A nanobody against the plasmid maintenance system killer of Chitinophaga barathri

The starting design is a nanobody that uses all three CDR loops to sit against a largely helical face of its target, the plasmid maintenance system killer protein of Chitinophaga barathri. Structures and effects on binding described here are plausible estimates from structure prediction, not measurements.

Target sequence: MIKSFRSKALRACWVDDNCYKLPQSILNKIRWILQIVDLAQAVPDDLCQLDLHPLKGNYKGYWSVKVNGNYRIVFTFINGNAYDVDYIDYH

Starting design: QVQLVESGGGLVQPGGSLRLSCVDSRSIVSTSASNWYRQAPGKERELVAALDPSGRTKYADSVKGRFTISRDNAKNTVYLQMRDLKPEDTAVYYCNLLSYGGGTGSPWGQGTQVTVSS

This is the structural model for those sequences.
């Protein structure tokens, strides 16, 4: 279950159904990813349909799901819950 | 433009049952993340049930044990089976299907009215 966000844009979209700050051309993909993450009970097992990778360095302990060429949704996952969900530029 | 169509609503007595259906010709139900929302007069739209592509479900606390979200991949249809209906379940019910391909399509159809009244 998603419990917290770092991204204000993702929080507004997920919590308030106000998604205008997100790229509209990929909005349904972003929401699709969030719903699968929200319903996941174990990582990585329950997210195998996503392009999921663990992160290193400054994002150690985070998982990453590719949205498009440059952007990812990242989060930590503990005991069936996702925390600090963020929408970041990936280089 | 073809949009998502909800059906199966109606007037029912307390304790009754209804099954709602959702079809969107632009979506493949088996790979979609599926949702049912409802909106009662004067209230915000709320999530009632969710179903992910792997078959995992989530329900609002107010409907747990009474409502079941499901899908029929052969008919490309998502269902909400509602049992033991209560006056507080009175609302317009909306279906929403999300897919991997993304897009900017409208998330909402016209909805289907459910009225629970003696």
């Amino acid at each position: 279950m998603i419990k917290s966000f770092r991204s204000k844009a993702l929080r507004a979209c997920w919590v308030d159904d106000n998604c205008y700050k997100l790229p509209q051309s990929i909005l349904n993909k972003i929401r699709w990813i969030l719903q699968i993450v929200d319903l996941a009970q174990a990582v990585p097992d329950d997210l195998c349909q996503l392009d999921l990778h663990p992160l290193k360095g400054n994002y150690k302990g985070y998982w990453s799901v590719k949205v498009n060429g440059n952007y990812r949704i990242v989060f930590t996952f503990i005991n069936g819950n996702a925390y600090d969900v963020d929408y970041i530029d990936y280089h | 433009q073809v949009q998502l169509v909800e059906s199966g609503g109606g007037l029912v007595q307390p304790g009754g049952s209804l099954r709602l259906s959702c079809v969107d010709s632009r979506s493949i139900v088996s790979t979609s993340a599926s949702n049912w929302y409802r909106q009662a007069p004067g209230k915000e739209r709320e999530l009632v049930a969710a179903l992910d592509p792997s078959g995992r479900t989530k329900y609002a606390d107010s409907v747990k044990g009474r409502f079941t979200i499901s899908r029929d991949n052969a008919k490309n249809t998502v269902y909400l089976q509602m049992r033991d209906l209560k006056p507080e379940d009175t609302a317009v019910y909306y279906c929403n299907l999300l897919s991997y391909g993304g897009g900017t399509g409208s998330p909402w159809g016209q909805g289907t009215q459910v009225t629970v009244s003696s």

Residues are numbered sequentially along each chain, not by an antibody scheme. In CDR1, T31 and N35 hydrogen-bond to the target's W32 and Q35. In CDR2, R56 and K58 form salt bridges with the target's D46 and D38 and lie against its L39. In CDR3, L98 and Y100 rest on the target's W32. Every mutation is in the binder, and each variant is built on and compared with the baseline, the best design so far.

T31I has a negative predicted effect. The threonine hydrogen-bonds through its backbone to the target's W32, and with isoleucine the binder cannot be placed reliably. Isoleucine could keep a backbone bond, so the contacts leave this unexplained.

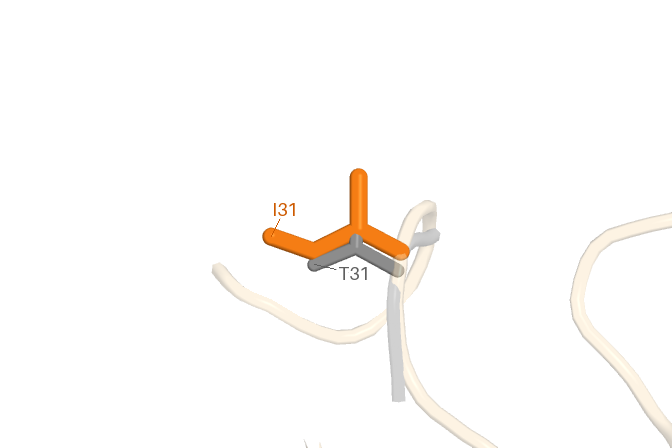
T31I with no target residue near enough to draw; close-ups show the old side chain in gray, the new in orange and target residues in blue. Each close-up shows one of several predicted models, with close polar atoms joined by dashes; some don't hold up in repeat predictions, and the text doesn't count them.

For G102T, the predicted effect is negative. This CDR3 glycine only grazes the target's S25, N28 and K29, yet the pose becomes uncertain. Threonine's branch next to the backbone may restrict the loop.

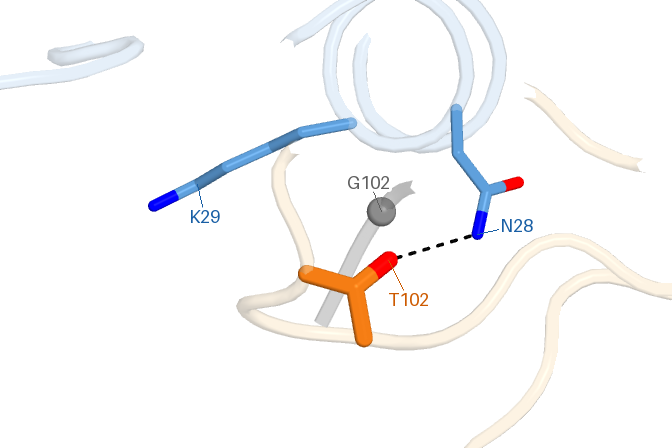
G102T with the target's N28 and K29.

D52S has a strongly positive predicted effect. Both side chains lie against the target's L39, but the surroundings shift. Binder S54 gains a hydrogen bond to the target's D46, A50 reaches its L39, and P53 trades its W32 for Q49, while backbone bonds to its Q35 are lost. Removing a negative charge beside a leucine and near an aspartate probably lets CDR2 settle. This variant becomes the baseline.

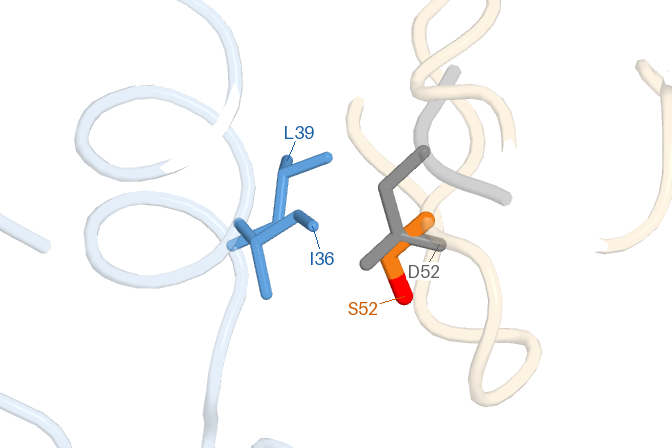
D52S with the target's I36 and L39.

With S54D+G102N+G105S, the predicted effect is strongly negative. Position 54 loses its hydrogen bond to the target's D46, and the new CDR3 side chains make only glancing contact. Repulsion between the two aspartates is a likely cause, though the mutations are not separated.

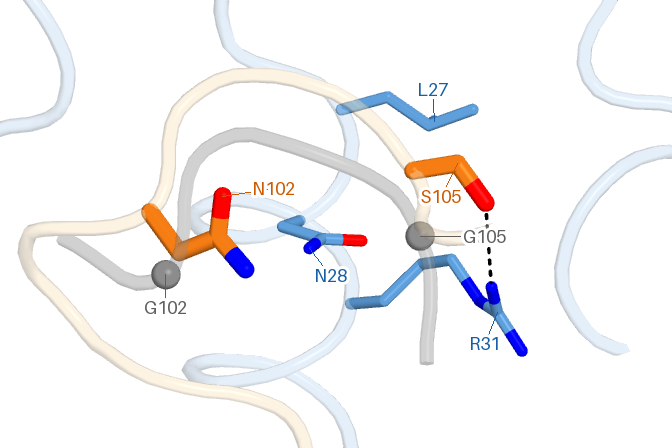
G105S and G102N with the target's L27, N28 and R31.

The predicted effect of S52L is strongly negative. Serine fits against the target's L39, whereas leucine leaves no dependable pose. A hydrophobic partner might seem suitable, but the space is probably too tight.

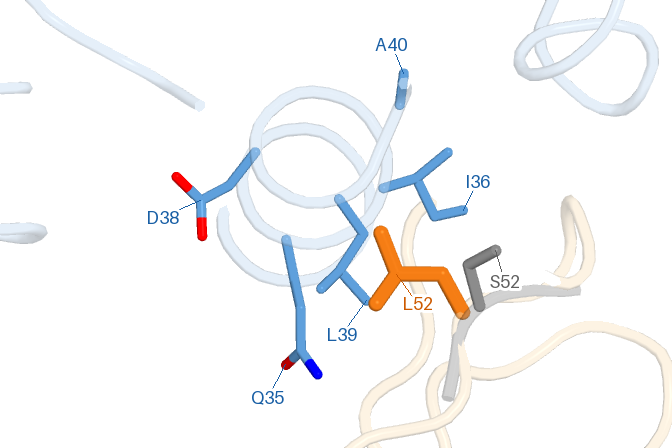
S52L, laid onto the earlier design's pose, with the target's Q35, I36, D38, L39 and A40.

A50L gives a large negative predicted effect. Alanine also touches the target's L39, and enlarging it makes the binder's placement uncertain. This suggests little spare room here.

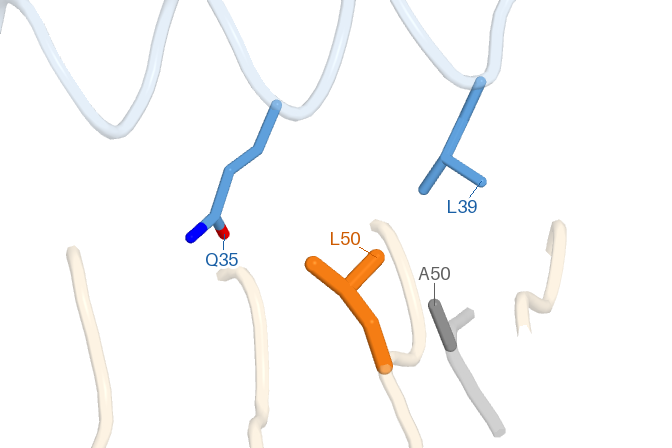
A50L with the target's Q35 and L39.

For A33F+S54N+R56G, the predicted effect is strongly negative, with no reliable pose. A bulky ring replaces the alanine against the target's Q35, while both residues that bond to its D46 are changed. Either crowding or lost polar contacts could be responsible.

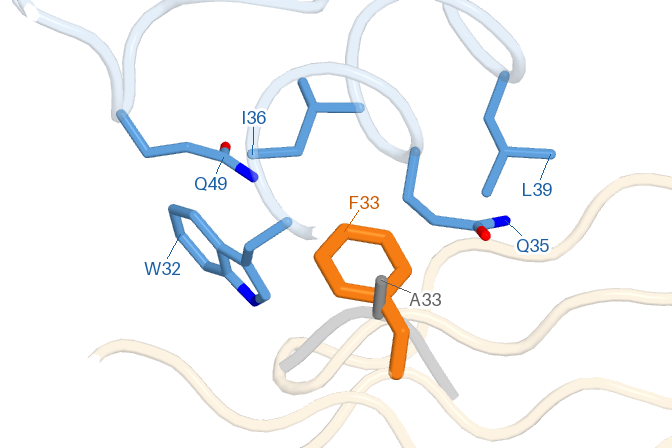
A33F with the target's W32, Q35, I36, L39 and Q49.

S34L+N35L+G103Q has a strongly negative predicted effect. In the baseline, S34 skims the target's Q35, N35 hydrogen-bonds to it, and the G103 backbone bonds to the target's N28. The variant has no trustworthy placement, and the blame cannot be assigned to one mutation.

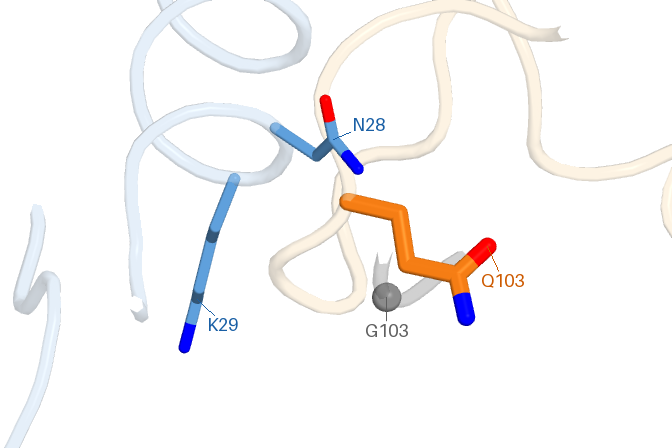
G103Q, laid onto the earlier design's pose, with the target's N28 and K29.

The predicted effect of A33V is positive. Valine keeps alanine's contact with the target's Q35 and extends to its I36. A modest hydrophobic addition seems to fill space against the helix, outweighing the loss of the bond from G103 to the target's N28. The baseline now carries D52S+A33V.

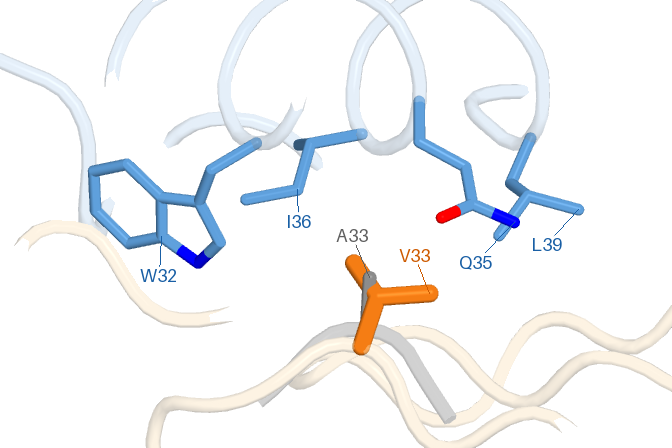
A33V with the target's W32, Q35, I36 and L39.

N35M is predicted to be about neutral. Methionine gives up the hydrogen bond to the target's Q35, but binder K58 and L98 take up contact with that glutamine, perhaps compensating. The baseline is kept.

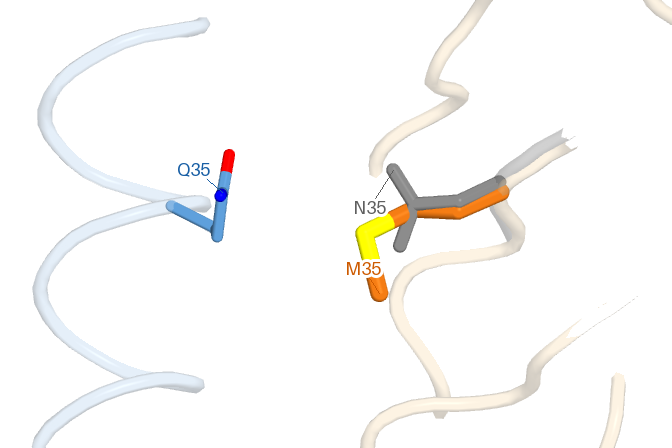
N35M with the target's Q35.

With S30R+L51F+G101S, the prediction hardly moves, and the baseline stands. Position 30 has no lasting target contact, position 51 brushes the target's L39 either way, and position 101 loses a faint contact with its N28. These side chains appear peripheral.

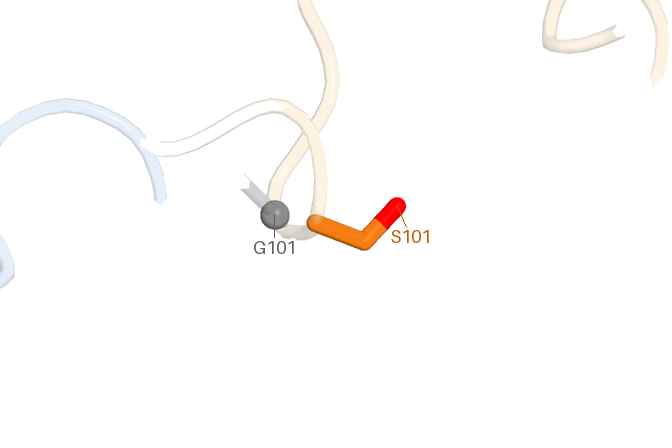
G101S, with no target residue near enough to draw.

K58T has a negative predicted effect. Threonine still touches the target's L39 but loses lysine's salt bridge to its D38. The long, positively charged side chain therefore seems to matter.

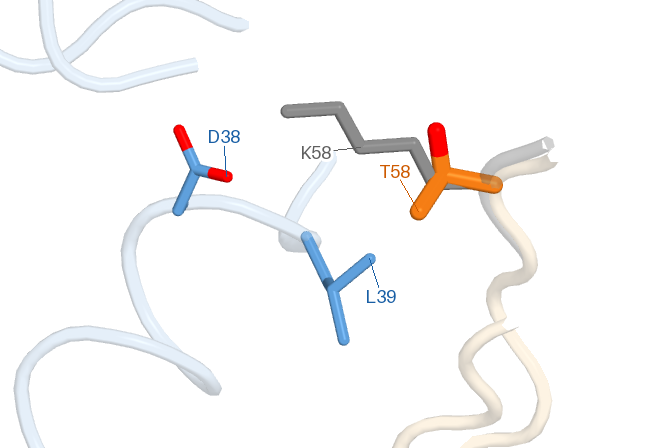
K58T with the target's D38 and L39.

For G101L, the predicted effect is negligible, and the mutation is not kept. Leucine, like glycine, only skims the target's N28, so its bulk probably finds little surface to cover.

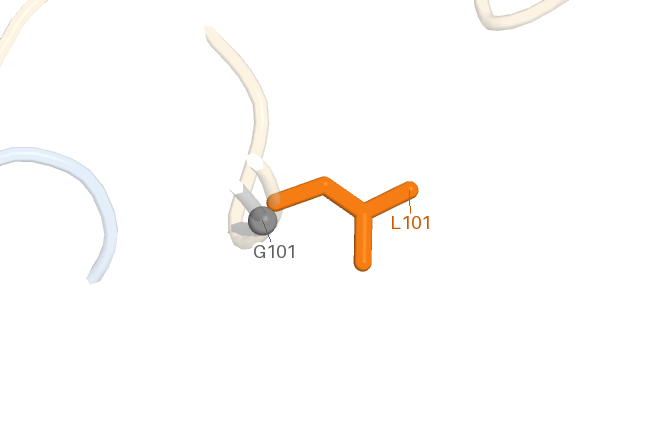
G101L, with no target residue near enough to draw.

The predicted effect of K58R+L98N+G102L is positive. Arginine preserves the salt bridge to the target's D38 and adds a hydrogen bond to that residue's backbone. Asparagine stays against the target's W32 and, unlike leucine, hydrogen-bonds to its Q35 and the backbone of its R31. L102 merely grazes the target's N28, to which G103 bonds again. The added polar contacts plausibly explain the gain, although no mutation is tested alone. All three join the baseline.

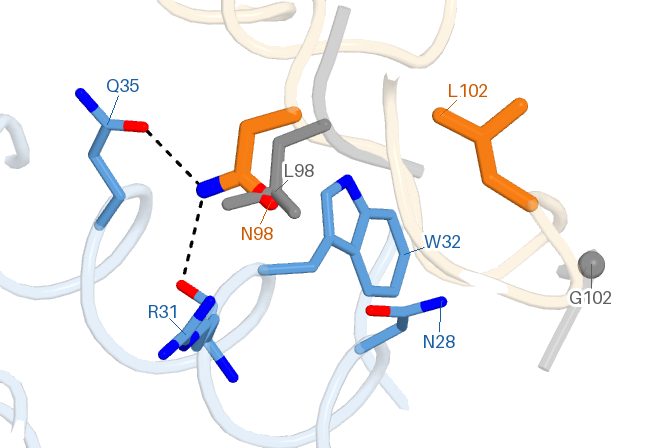
L98N and G102L with the target's N28, R31, W32 and Q35.

T104D makes little predicted difference and is not carried forward. Both residues have only marginal contact with the target's N28, and the new charge finds no partner.

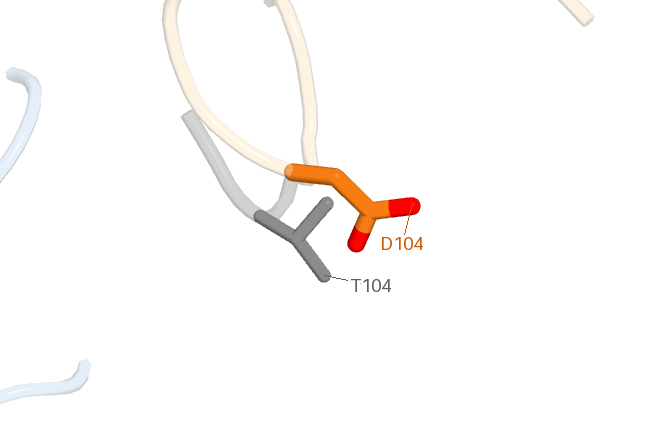
T104D, with no target residue near enough to draw.

With T31P+V33Q+S52N, the predicted effect is strongly negative and the pose is unresolved. Proline lacks a backbone NH, which may disrupt the bond to the target's W32, while larger polar side chains replace the valine and serine against its L39. Any of these could contribute.

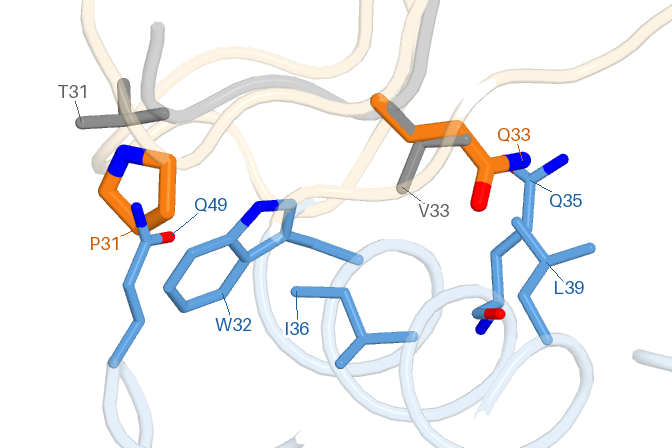
V33Q and T31P, laid onto the earlier design's pose, with the target's W32, Q35, I36, L39 and Q49.

S52G+S54Q+G103N has a negative predicted effect. Glycine largely gives up contact with the target's L39, glutamine hydrogen-bonds to its Q49 instead of D46, and position 103 loses the bond to its N28. The new contacts apparently fail to offset these combined losses.

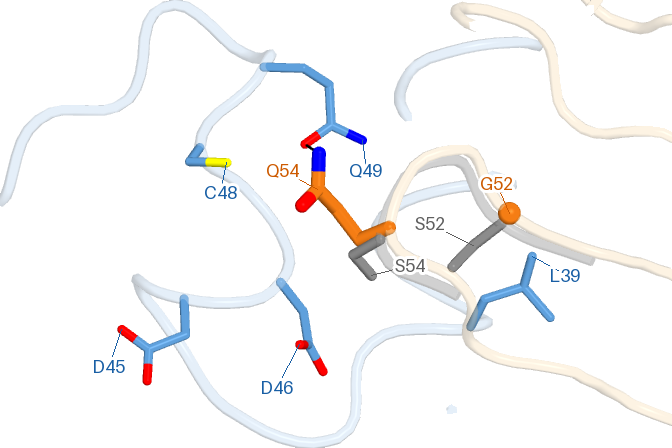
S54Q and S52G with the target's L39, D45, D46, C48 and Q49.

For R56G, the predicted effect is strongly negative. The salt bridge to the target's D46 and the contact with its Q41 disappear, and binder S54 shifts its bond to the D46 backbone. As a lone mutation, it points to the arginine as an anchor, and it may account for much of the loss with A33F+S54N+R56G.

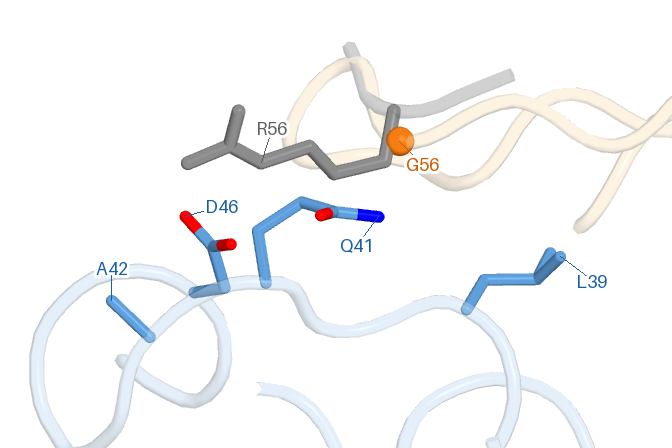
R56G with the target's L39, Q41, A42 and D46.

The best design overall is A33V+D52S+K58R+L98N+G102L. It is predicted to bind far better than the starting design, and its interface is modelled with confidence.

Final design: QVQLVESGGGLVQPGGSLRLSCVDSRSIVSTSVSNWYRQAPGKERELVAALSPSGRTRYADSVKGRFTISRDNAKNTVYLQMRDLKPEDTAVYYCNLNSYGLGTGSPWGQGTQVTVSS

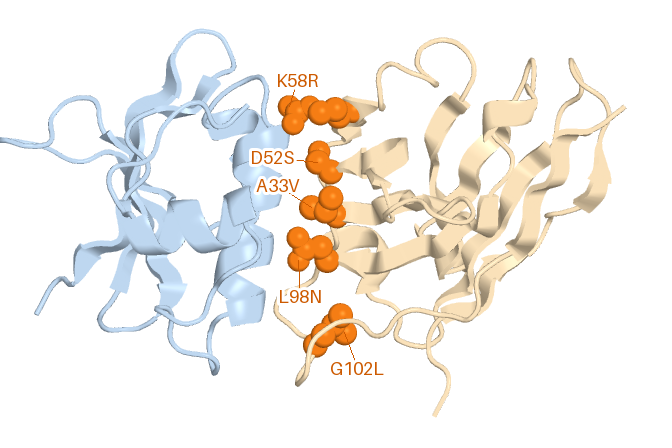
The final complex, with the target in pale blue, the binder in pale orange and side chains that differ from the start as orange spheres.

On this target, the predictions favor a compact centre with positive charges alongside. The target's L39 is best met by small side chains, alanine at binder position 50 and serine at 52, with valine at 33 against its Q35 and L39. Its D46 calls for arginine at 56, supported by serine at 54, and its D38 for lysine or arginine at 58. Around its W32, the favored design has threonine at 31, tyrosine at 100 and asparagine at 98, though the tyrosine is never varied and the asparagine arrives with other mutations. Positions 35, 101 and 104 appear more tolerant. The predictions disfavor leucine at 50 or 52, aspartate at 52 and probably 54, isoleucine at 31, threonine at 102, and removing the positive charge at 56 or 58.